The target was mannose-1-phosphate guanylyltransferase 1 from bacteria.

Target sequence: MKQKLVKYVEKPWGYEKWLAVTDHYALKEIFFKKGERCSFQYHNQKEEHIYILKGKLEVLEDDEHKELHTHIYGPGDIISNPPTFRHRNTALEDTTIIEVSTPHLDDVVRIEDDYNR

Starting minibinder sequence: QPLLATLRIAIAVVAISDEWERAHPGEGVSAEELARRAAERFGLSPEEREAARRLFENMDYYYDRRRRR

Modelled complex:
Amino acid sequence: MKQKLVKYVEKPWGYEKWLAVTDHYALKEIFFKKGERCSFQYHNQKEEHIYILKGKLEVLEDDEHKELHTHIYGPGDIISNPPTFRHRNTALEDTTIIEVSTPHLDDVVRIEDDYNR
Amino acid sequence: QPLLATLRIAIAVVAISDEWERAHPGEGVSAEELARRAAERFGLSPEEREAARRLFENMDYYYDRRRRR
Repeated sequence: MKQKLVKYVEKPWGYEKWLAVTDHYALKEIFFKKGERCSFQYHNQKEEHIYILKGKLEVLEDDEHKELHTHIYGPGDIISNPPTFRHRNTALEDTTIIEVSTPHLDDVVRIEDDYNR
Repeated sequence: QPLLATLRIAIAVVAISDEWERAHPGEGVSAEELARRAAERFGLSPEEREAARRLFENMDYYYDRRRRR
């Protein structure tokens, strides 16, 4: 079976390399520059799991009661973002992650965005 | 398809690709050989090894410099 070609997406906080997109999942390598953060956001249908390959990530995230907590993750940690769970990643160091998700590629709702998107 | 099983494959693929580039910069290598190395290091099943091989093939097209000239 032929995989989709890798796509490169520049972001204001870093970049994404799309390693695979199939009918069942999307797979990305994502880089965050030290001191930068993504938008505070959630997804309506997308489920994602993130492995910290390198660096240190501060995550503002919902718990099962939809209450926000801040956690710090390092290499080897796995973070899960179910649908509707609010989250924001802030890189405490240059950070590389691997993300697997359901293939809902445009499913993002930005609550707060440093870049006004 | 279980998302965490796919994540395990991707971790292996990225790790082996990065190691190859550090040890053999600019040198070509087959997706089959990289998949063999990933399977040995990460204990991949034959099915997981084949999934890794496919991902290595896609990454090879992304970084054209891996082809010898």

None of these binders was made or assayed; all structures and binding effects are predictions.

## Mutant 1

V14N replaced a valine in the binder's helix 1 that rested against target Ile98. In simulations of the complex, the mutant bound about as favorably as the starting design, which remained the reference. The binder shifted, bringing its Asn14 against target Leu53 and its Ala10 against target Ile98, which may have offset the lost valine contact.

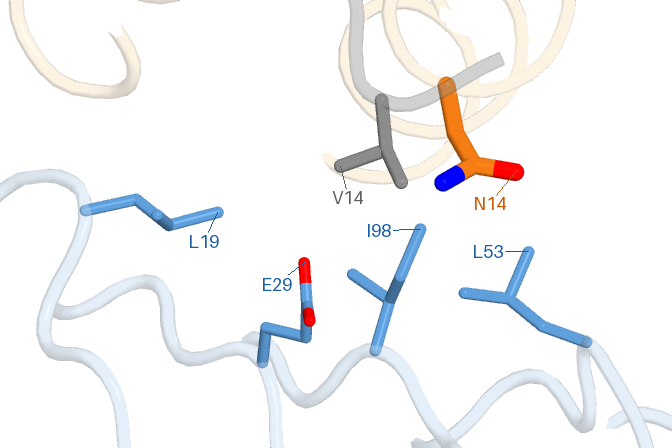
V14N with target Leu19, Glu29, Leu53 and Ile98 (old side chain gray, new orange, target residues blue). The close-ups each come from a single predicted structure, whose polar contacts are dashed; some don't hold up in repeat predictions, and the text doesn't count them.

## Mutant 2

T6L, I11V and S17Y all lay in helix 1. Thr6 had touched target Tyr25 and Val100, Ile11 had touched target Tyr51, and Ser17 had no stable partner. With these edits, the modelled binder appeared to bind more tightly and became the reference. Leu6 and Val11 kept the same partners, Tyr17 stayed free, and a shift in pose separated binder Tyr62 from target Val6. Leucine may suit its largely nonpolar neighbors better than threonine, although no edit was isolated.

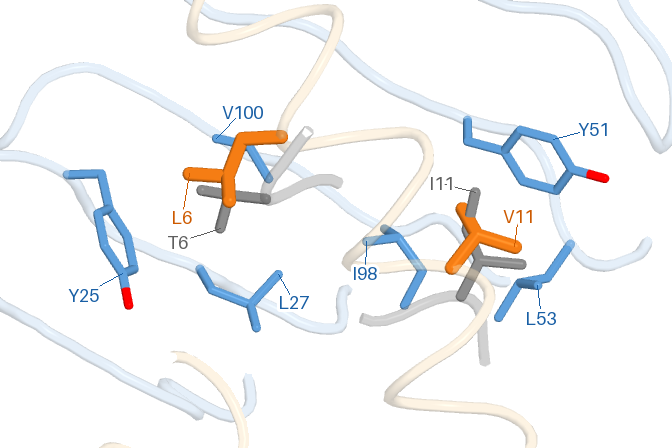
T6L and I11V with target Tyr25, Tyr51, Ile98 and Val100.

## Mutant 3

N58D altered a helix 3 asparagine that lay against target Thr22 and hydrogen-bonded to target Tyr25. In silico, the edit raised affinity, and it was carried forward. Asp58 kept both interactions and also packed against the tyrosine. A carboxylate probably accepts a hydrogen bond from the phenolic hydroxyl more strongly than an amide does.

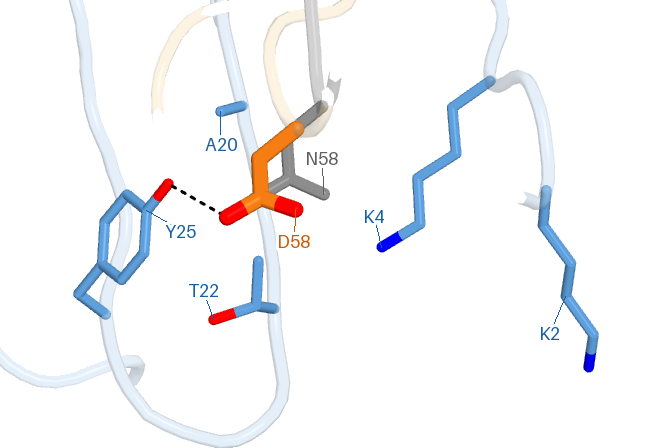
N58D with target Lys4, Thr22 and Tyr25.

## Mutant 4

L6W, M59S and R68F were combined. Leu6 had contacted target Tyr25 and Val100; in helix 3, Met59 had contacted target Leu19 and Leu27, while Arg68 was unengaged. Predicted affinity seemed lower than that of the reference, which was kept. In a shifted pose, Trp6 met target Tyr25 and Leu27, and Ser59 hydrogen-bonded to the backbone of target Leu19. These gains perhaps failed to repay the loss of the methionine's packing and of binder Asp58's interactions.

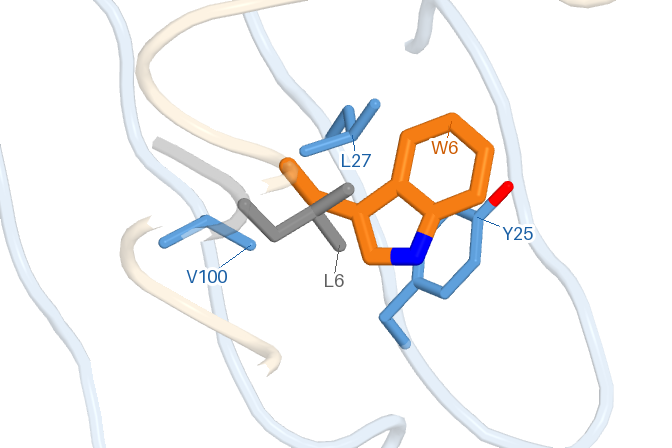
L6W with target Tyr25, Leu27 and Val100.

## Mutant 5

V11L accompanied the helix 3 edits L55F, M59I and Y61Q. The target partners had been Tyr51 and Ile98 for Val11, Tyr25 for Leu55, Leu19 and Leu27 for Met59 and, marginally, Val6 and Leu19 for Tyr61. When the edits were applied, binding was predicted to weaken greatly, and they were discarded. No reliable pose emerged. Reshaping several packed side chains at once may have spoiled the fit.

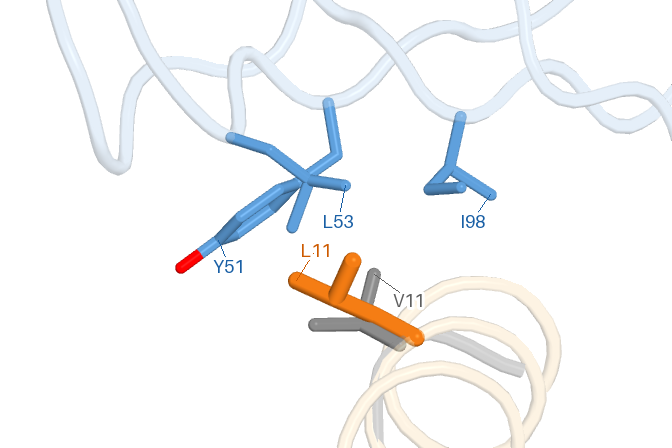
V11L superimposed on the reference pose, with target Tyr51, Leu53 and Ile98.

## Mutant 6

The edits were L7N, D60Y and Y61I. Leu7, in helix 1, had nestled among target His49, Ile50, Tyr51, Ile78, Ile98 and Val100. Asp60 had touched target Lys4 and Val6 and shared a backbone hydrogen bond with target Leu19; Tyr61 was peripheral. The mutant showed poorer predicted binding and was dropped. Asn7 touched target Val100 and hydrogen-bonded to the target backbone at His49 and Ile98, while Tyr60 and Ile61 made no lasting contact. The new bonds probably could not replace a buried leucine, though helix 3 losses may have contributed.

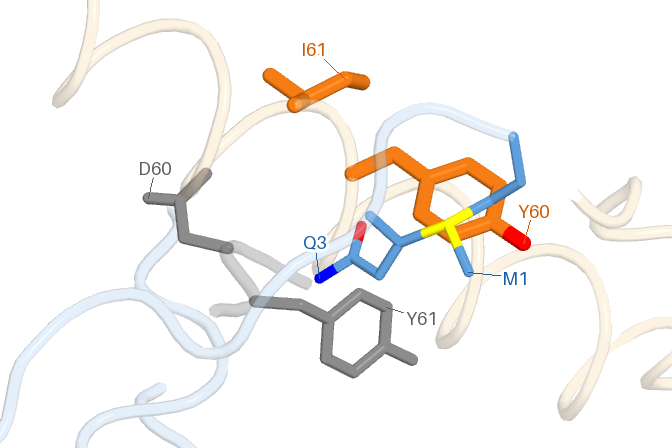
D60Y and Y61I with target Met1 and Gln3, the old binder superimposed on the new pose.

## Mutant 7

L4V and A10Y in helix 1 were joined by E57D in helix 3. Leu4 had touched target His49, Ala10 had touched target Leu27, and Glu57 was free. In simulations, the mutant bound far less favorably than the reference and was rejected. Its placement was uncertain, but tyrosine may be too large for the space at position 10.

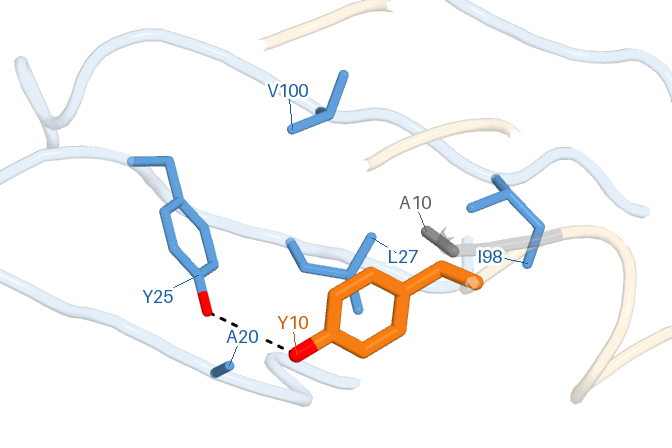
A10Y with target Tyr25, Leu27, Ile98 and Val100.

## Mutant 8

L3P, L6S, L7P and V14E ran along helix 1. Leu3 had packed against target Glu47, His49, Val100 and Ser101, and the others against a target surface including Tyr25, Tyr51 and Ile98. With these edits, the modelled binder appeared to bind far less tightly, and the reference stood. No dependable complex was obtained. Prolines likely disrupted the helix, while serine and glutamate offered little nonpolar surface.

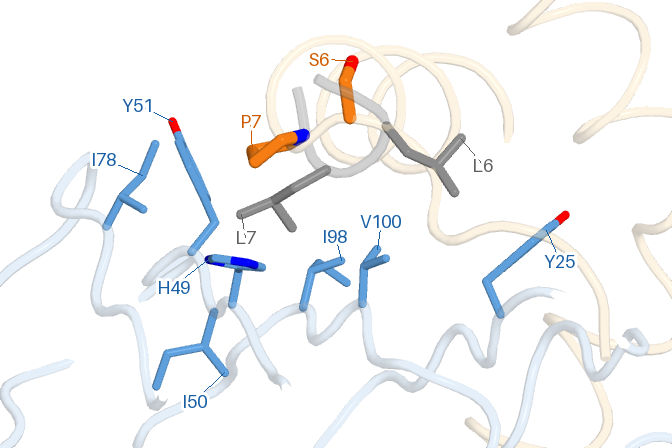
L7P and L6S superimposed on the reference pose, with target Tyr25, His49, Tyr51 and Val100.

## Mutant 9

A5F (helix 1), G28D (a loop), F56Y and R66E (helix 3) replaced residues without persistent target contacts. In silico, the edits raised affinity, and the mutant became the reference. As the pose shifted, Glu66 met target Val6 and Tyr56 grazed target Lys4; Phe5 and Asp28 had no regular partner. Binder Tyr17, Leu55 and Tyr62 reached target Lys4, Leu27 and Trp18, respectively. This broader packing may have outweighed the loss of binder Asp60's backbone hydrogen bond.

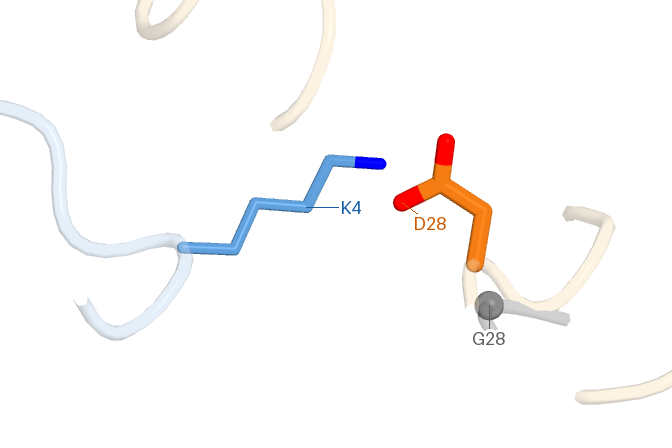
G28D with target Lys4.

## Mutant 10

A10G was combined with the reversions D28G, Y56F and D58N. Ala10 had touched target Leu27, Tyr56 had grazed target Lys4, and Asp58 had engaged target Thr22 and Tyr25; Asp28 was unpaired. Computed affinity seemed much lower, so the reference was retained. Gly10 made only glancing contacts, Phe56 met target Met1, and Asn58 kept the hydrogen bond but not the tyrosine packing. Target Lys4 lost binder Tyr17 and a salt bridge to binder Asp60. Mutant 3 suggested that D58N explained part of the decline.

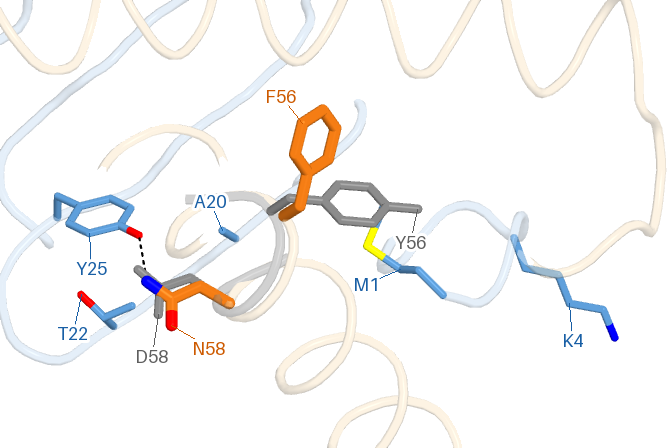
D58N and Y56F with target Met1, Lys4, Thr22 and Tyr25.

## Mutant 11

The edits were L7K, Y56Q, Y62L and Y63D. Leu7 had filled its pocket and Tyr56 had grazed target Lys4. Tyr62 had covered target Val6 and Trp18 through Val21, and Tyr63 target Lys4 through Val6. On applying the edits, binding was expected to weaken sharply, and none was kept. The binder could not be placed reliably, plausibly because a charge in the pocket compounded the loss of aromatic packing.

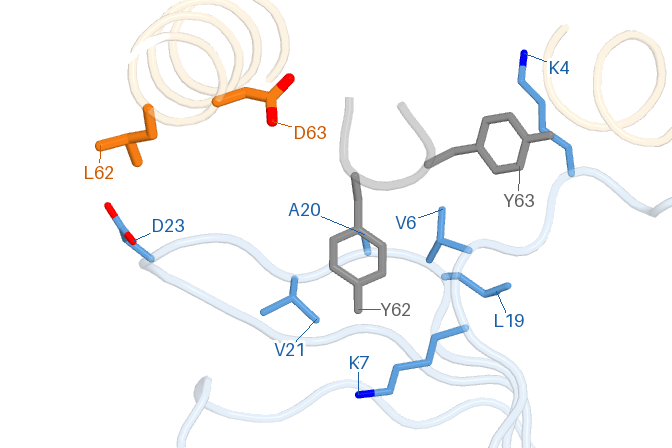
Y62L and Y63D superimposed on the reference pose, with target Lys4, Val6, Leu19 and Val21.

## Mutant 12

L3P accompanied D28G, Y56F and D58N. The main contacts at stake were those of Leu3, around target His49 and Val100, and of Asp58, with target Thr22 and Tyr25. The mutant showed far poorer predicted binding and was set aside. Unlike mutant 10, which shared the reversions, it had no well-defined pose, suggesting that Leu3 helped anchor helix 1.

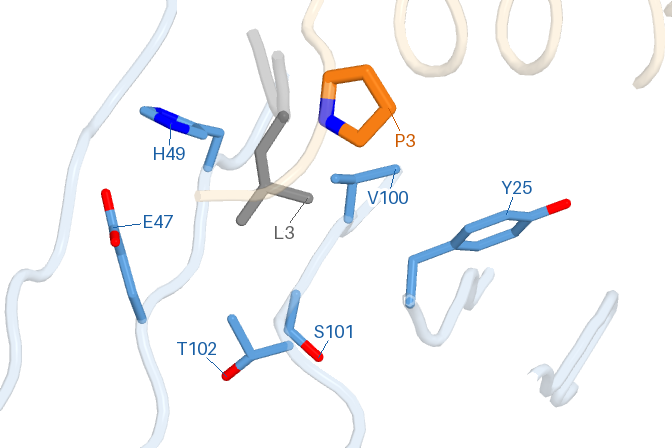
L3P with target Glu47, His49, Val100 and Ser101.

## Mutant 13

L3P, L7A and V14Q replaced helix 1 residues whose target partners included His49, Tyr51, Ile98 and Val100. In simulations, the mutant bound far less favorably than the reference, which remained. No trustworthy pose resulted, probably because much of the helix's hydrophobic face was gone.

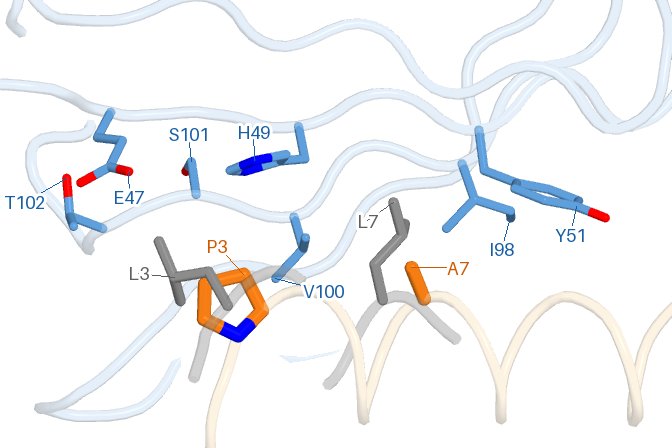
L7A and L3P with target Glu47, His49, Tyr51 and Val100.

## Mutant 14

The edits were P2S, A10G, A15L and L55I. Pro2, in the opening loop, and Ala15, in helix 1, had been unengaged. Ala10 and Leu55 had touched target Leu27, the latter also target Tyr25. With these edits, the modelled binder appeared to bind more tightly and became the reference. Leu15 reached target Leu53, Gly10 and Ile55 only brushed their partners, and Ser2 stayed free. Binder Tyr17 and Tyr56 both gained target Leu5. The added hydrophobic packing may explain the improvement, although individual contributions were unresolved.

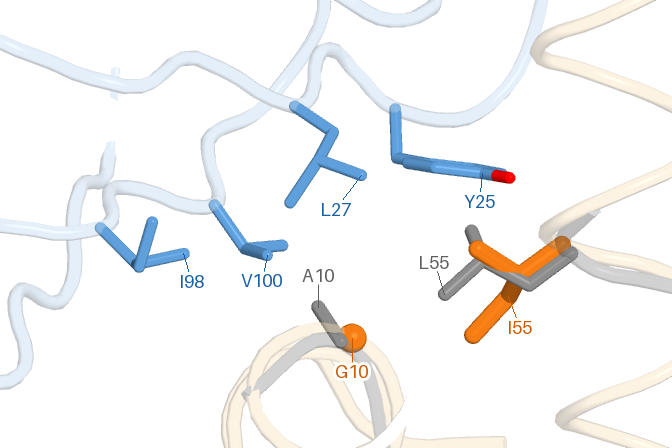
L55I and A10G with target Tyr25, Leu27, Ile98 and Val100.

## Mutant 15

V11F replaced the valine lying against target Tyr51 and Ile98. In silico, the edit lowered affinity greatly, and it was not adopted. Phe11 kept both partners and added target Leu53. However, binder Tyr17 and Tyr56 left target Leu5, and a salt bridge that binder Asp28 had by then formed with target Lys4 broke. The bulky ring may have pried these other contacts apart.

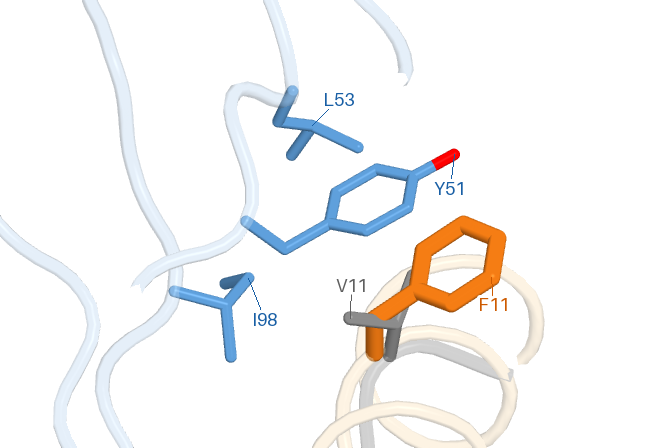
V11F with target Tyr51, Leu53 and Ile98.

## Mutant 16

V11R, L15A, I55Q and Y63P were made together. The target partners had been Tyr51 and Ile98 for Val11, Leu53 for Leu15, Lys4 and Leu5 for Tyr63 and, loosely, Tyr25 and Leu27 for Ile55. Predicted affinity seemed far lower, and the reference was unchanged. The pose was unresolved; arginine on a nonpolar face and proline within helix 3 were both plausible causes.

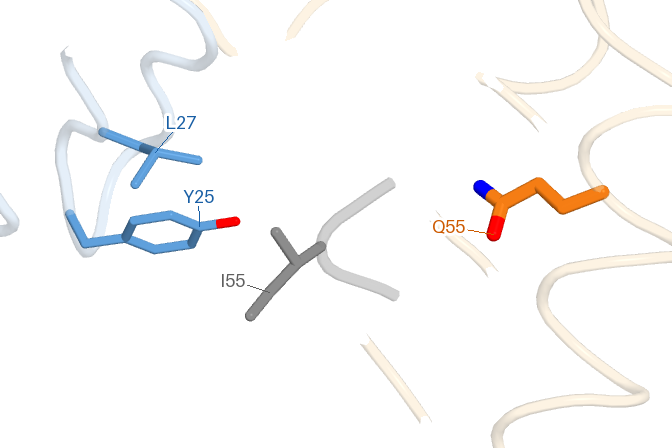
I55Q superimposed on the reference pose, with target Tyr25 and Leu27.

## Mutant 17

L7K, D28S and M59S replaced the pocket leucine, the aspartate paired with target Lys4, and the methionine on target Leu19 and Leu27. When they were applied, binding was predicted to weaken greatly, and they were discarded. No credible pose was found. As in mutant 11, burying lysine was probably costly, although either serine could have contributed.

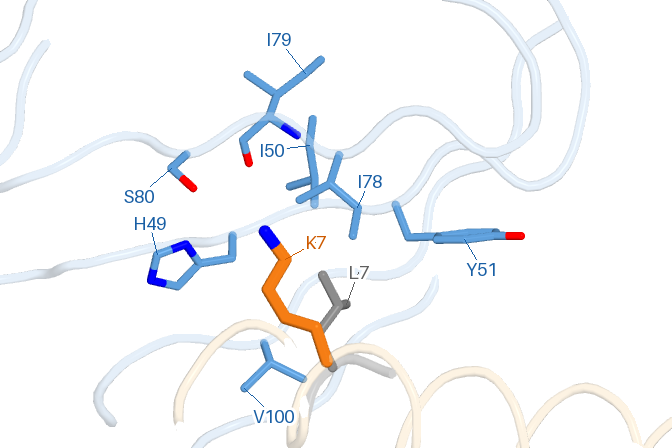
L7K superimposed on the reference pose, with target His49, Tyr51, Ile78 and Val100.

## Mutant 18

D60I replaced a helix 3 aspartate that now lightly touched target Leu5. The mutant showed essentially unchanged predicted binding, and the reference was kept. Ile60 made the same light contact, suggesting that this side chain mattered little in this pose.

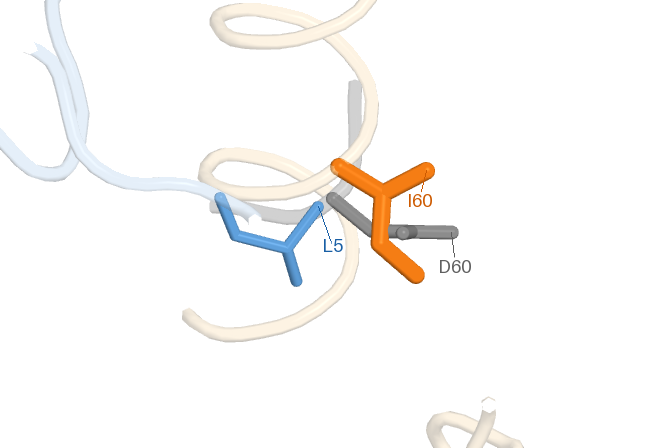
D60I with target Leu5.

## Final design and target preferences

Mutant 14 was the best design and was predicted to bind far better than the start, with a confidently modelled interface. It carried P2S, A5F, T6L, A10G, I11V, A15L, S17Y, G28D, L55I, F56Y, N58D and R66E.

Final sequence: QSLLFLLRIGVAVVLIYDEWERAHPGEDVSAEELARRAAERFGLSPEEREAARRIYEDMDYYYDRERRR

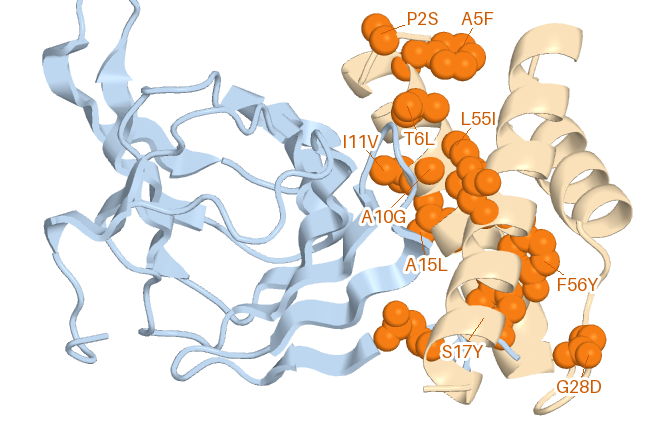
The final complex, with the target pale blue, the binder pale orange and side chains differing from the start as orange spheres.

The predictions favored an aliphatic face on binder helix 1: Leu3 and Leu7 around target His49 and Val100, a compact Val11 against target Tyr51 and Ile98, and Leu15 on target Leu53. On helix 3, they favored Asp58 hydrogen-bonded to target Tyr25, Met59 on target Leu19 and Leu27, and aromatic Tyr62 and Tyr63 against the target's N-terminal region. An acidic loop residue, Asp28, complemented target Lys4. Binder positions 14 and 60 each tolerated a change in polarity.

The predictions disfavored phenylalanine at position 11 and preferred aspartate to asparagine at 58, both shown by single edits. Less certainly, because the edits came in groups, they disfavored polar or small residues at 7, a large ring at 10, serine at 59 and proline in either contacting helix.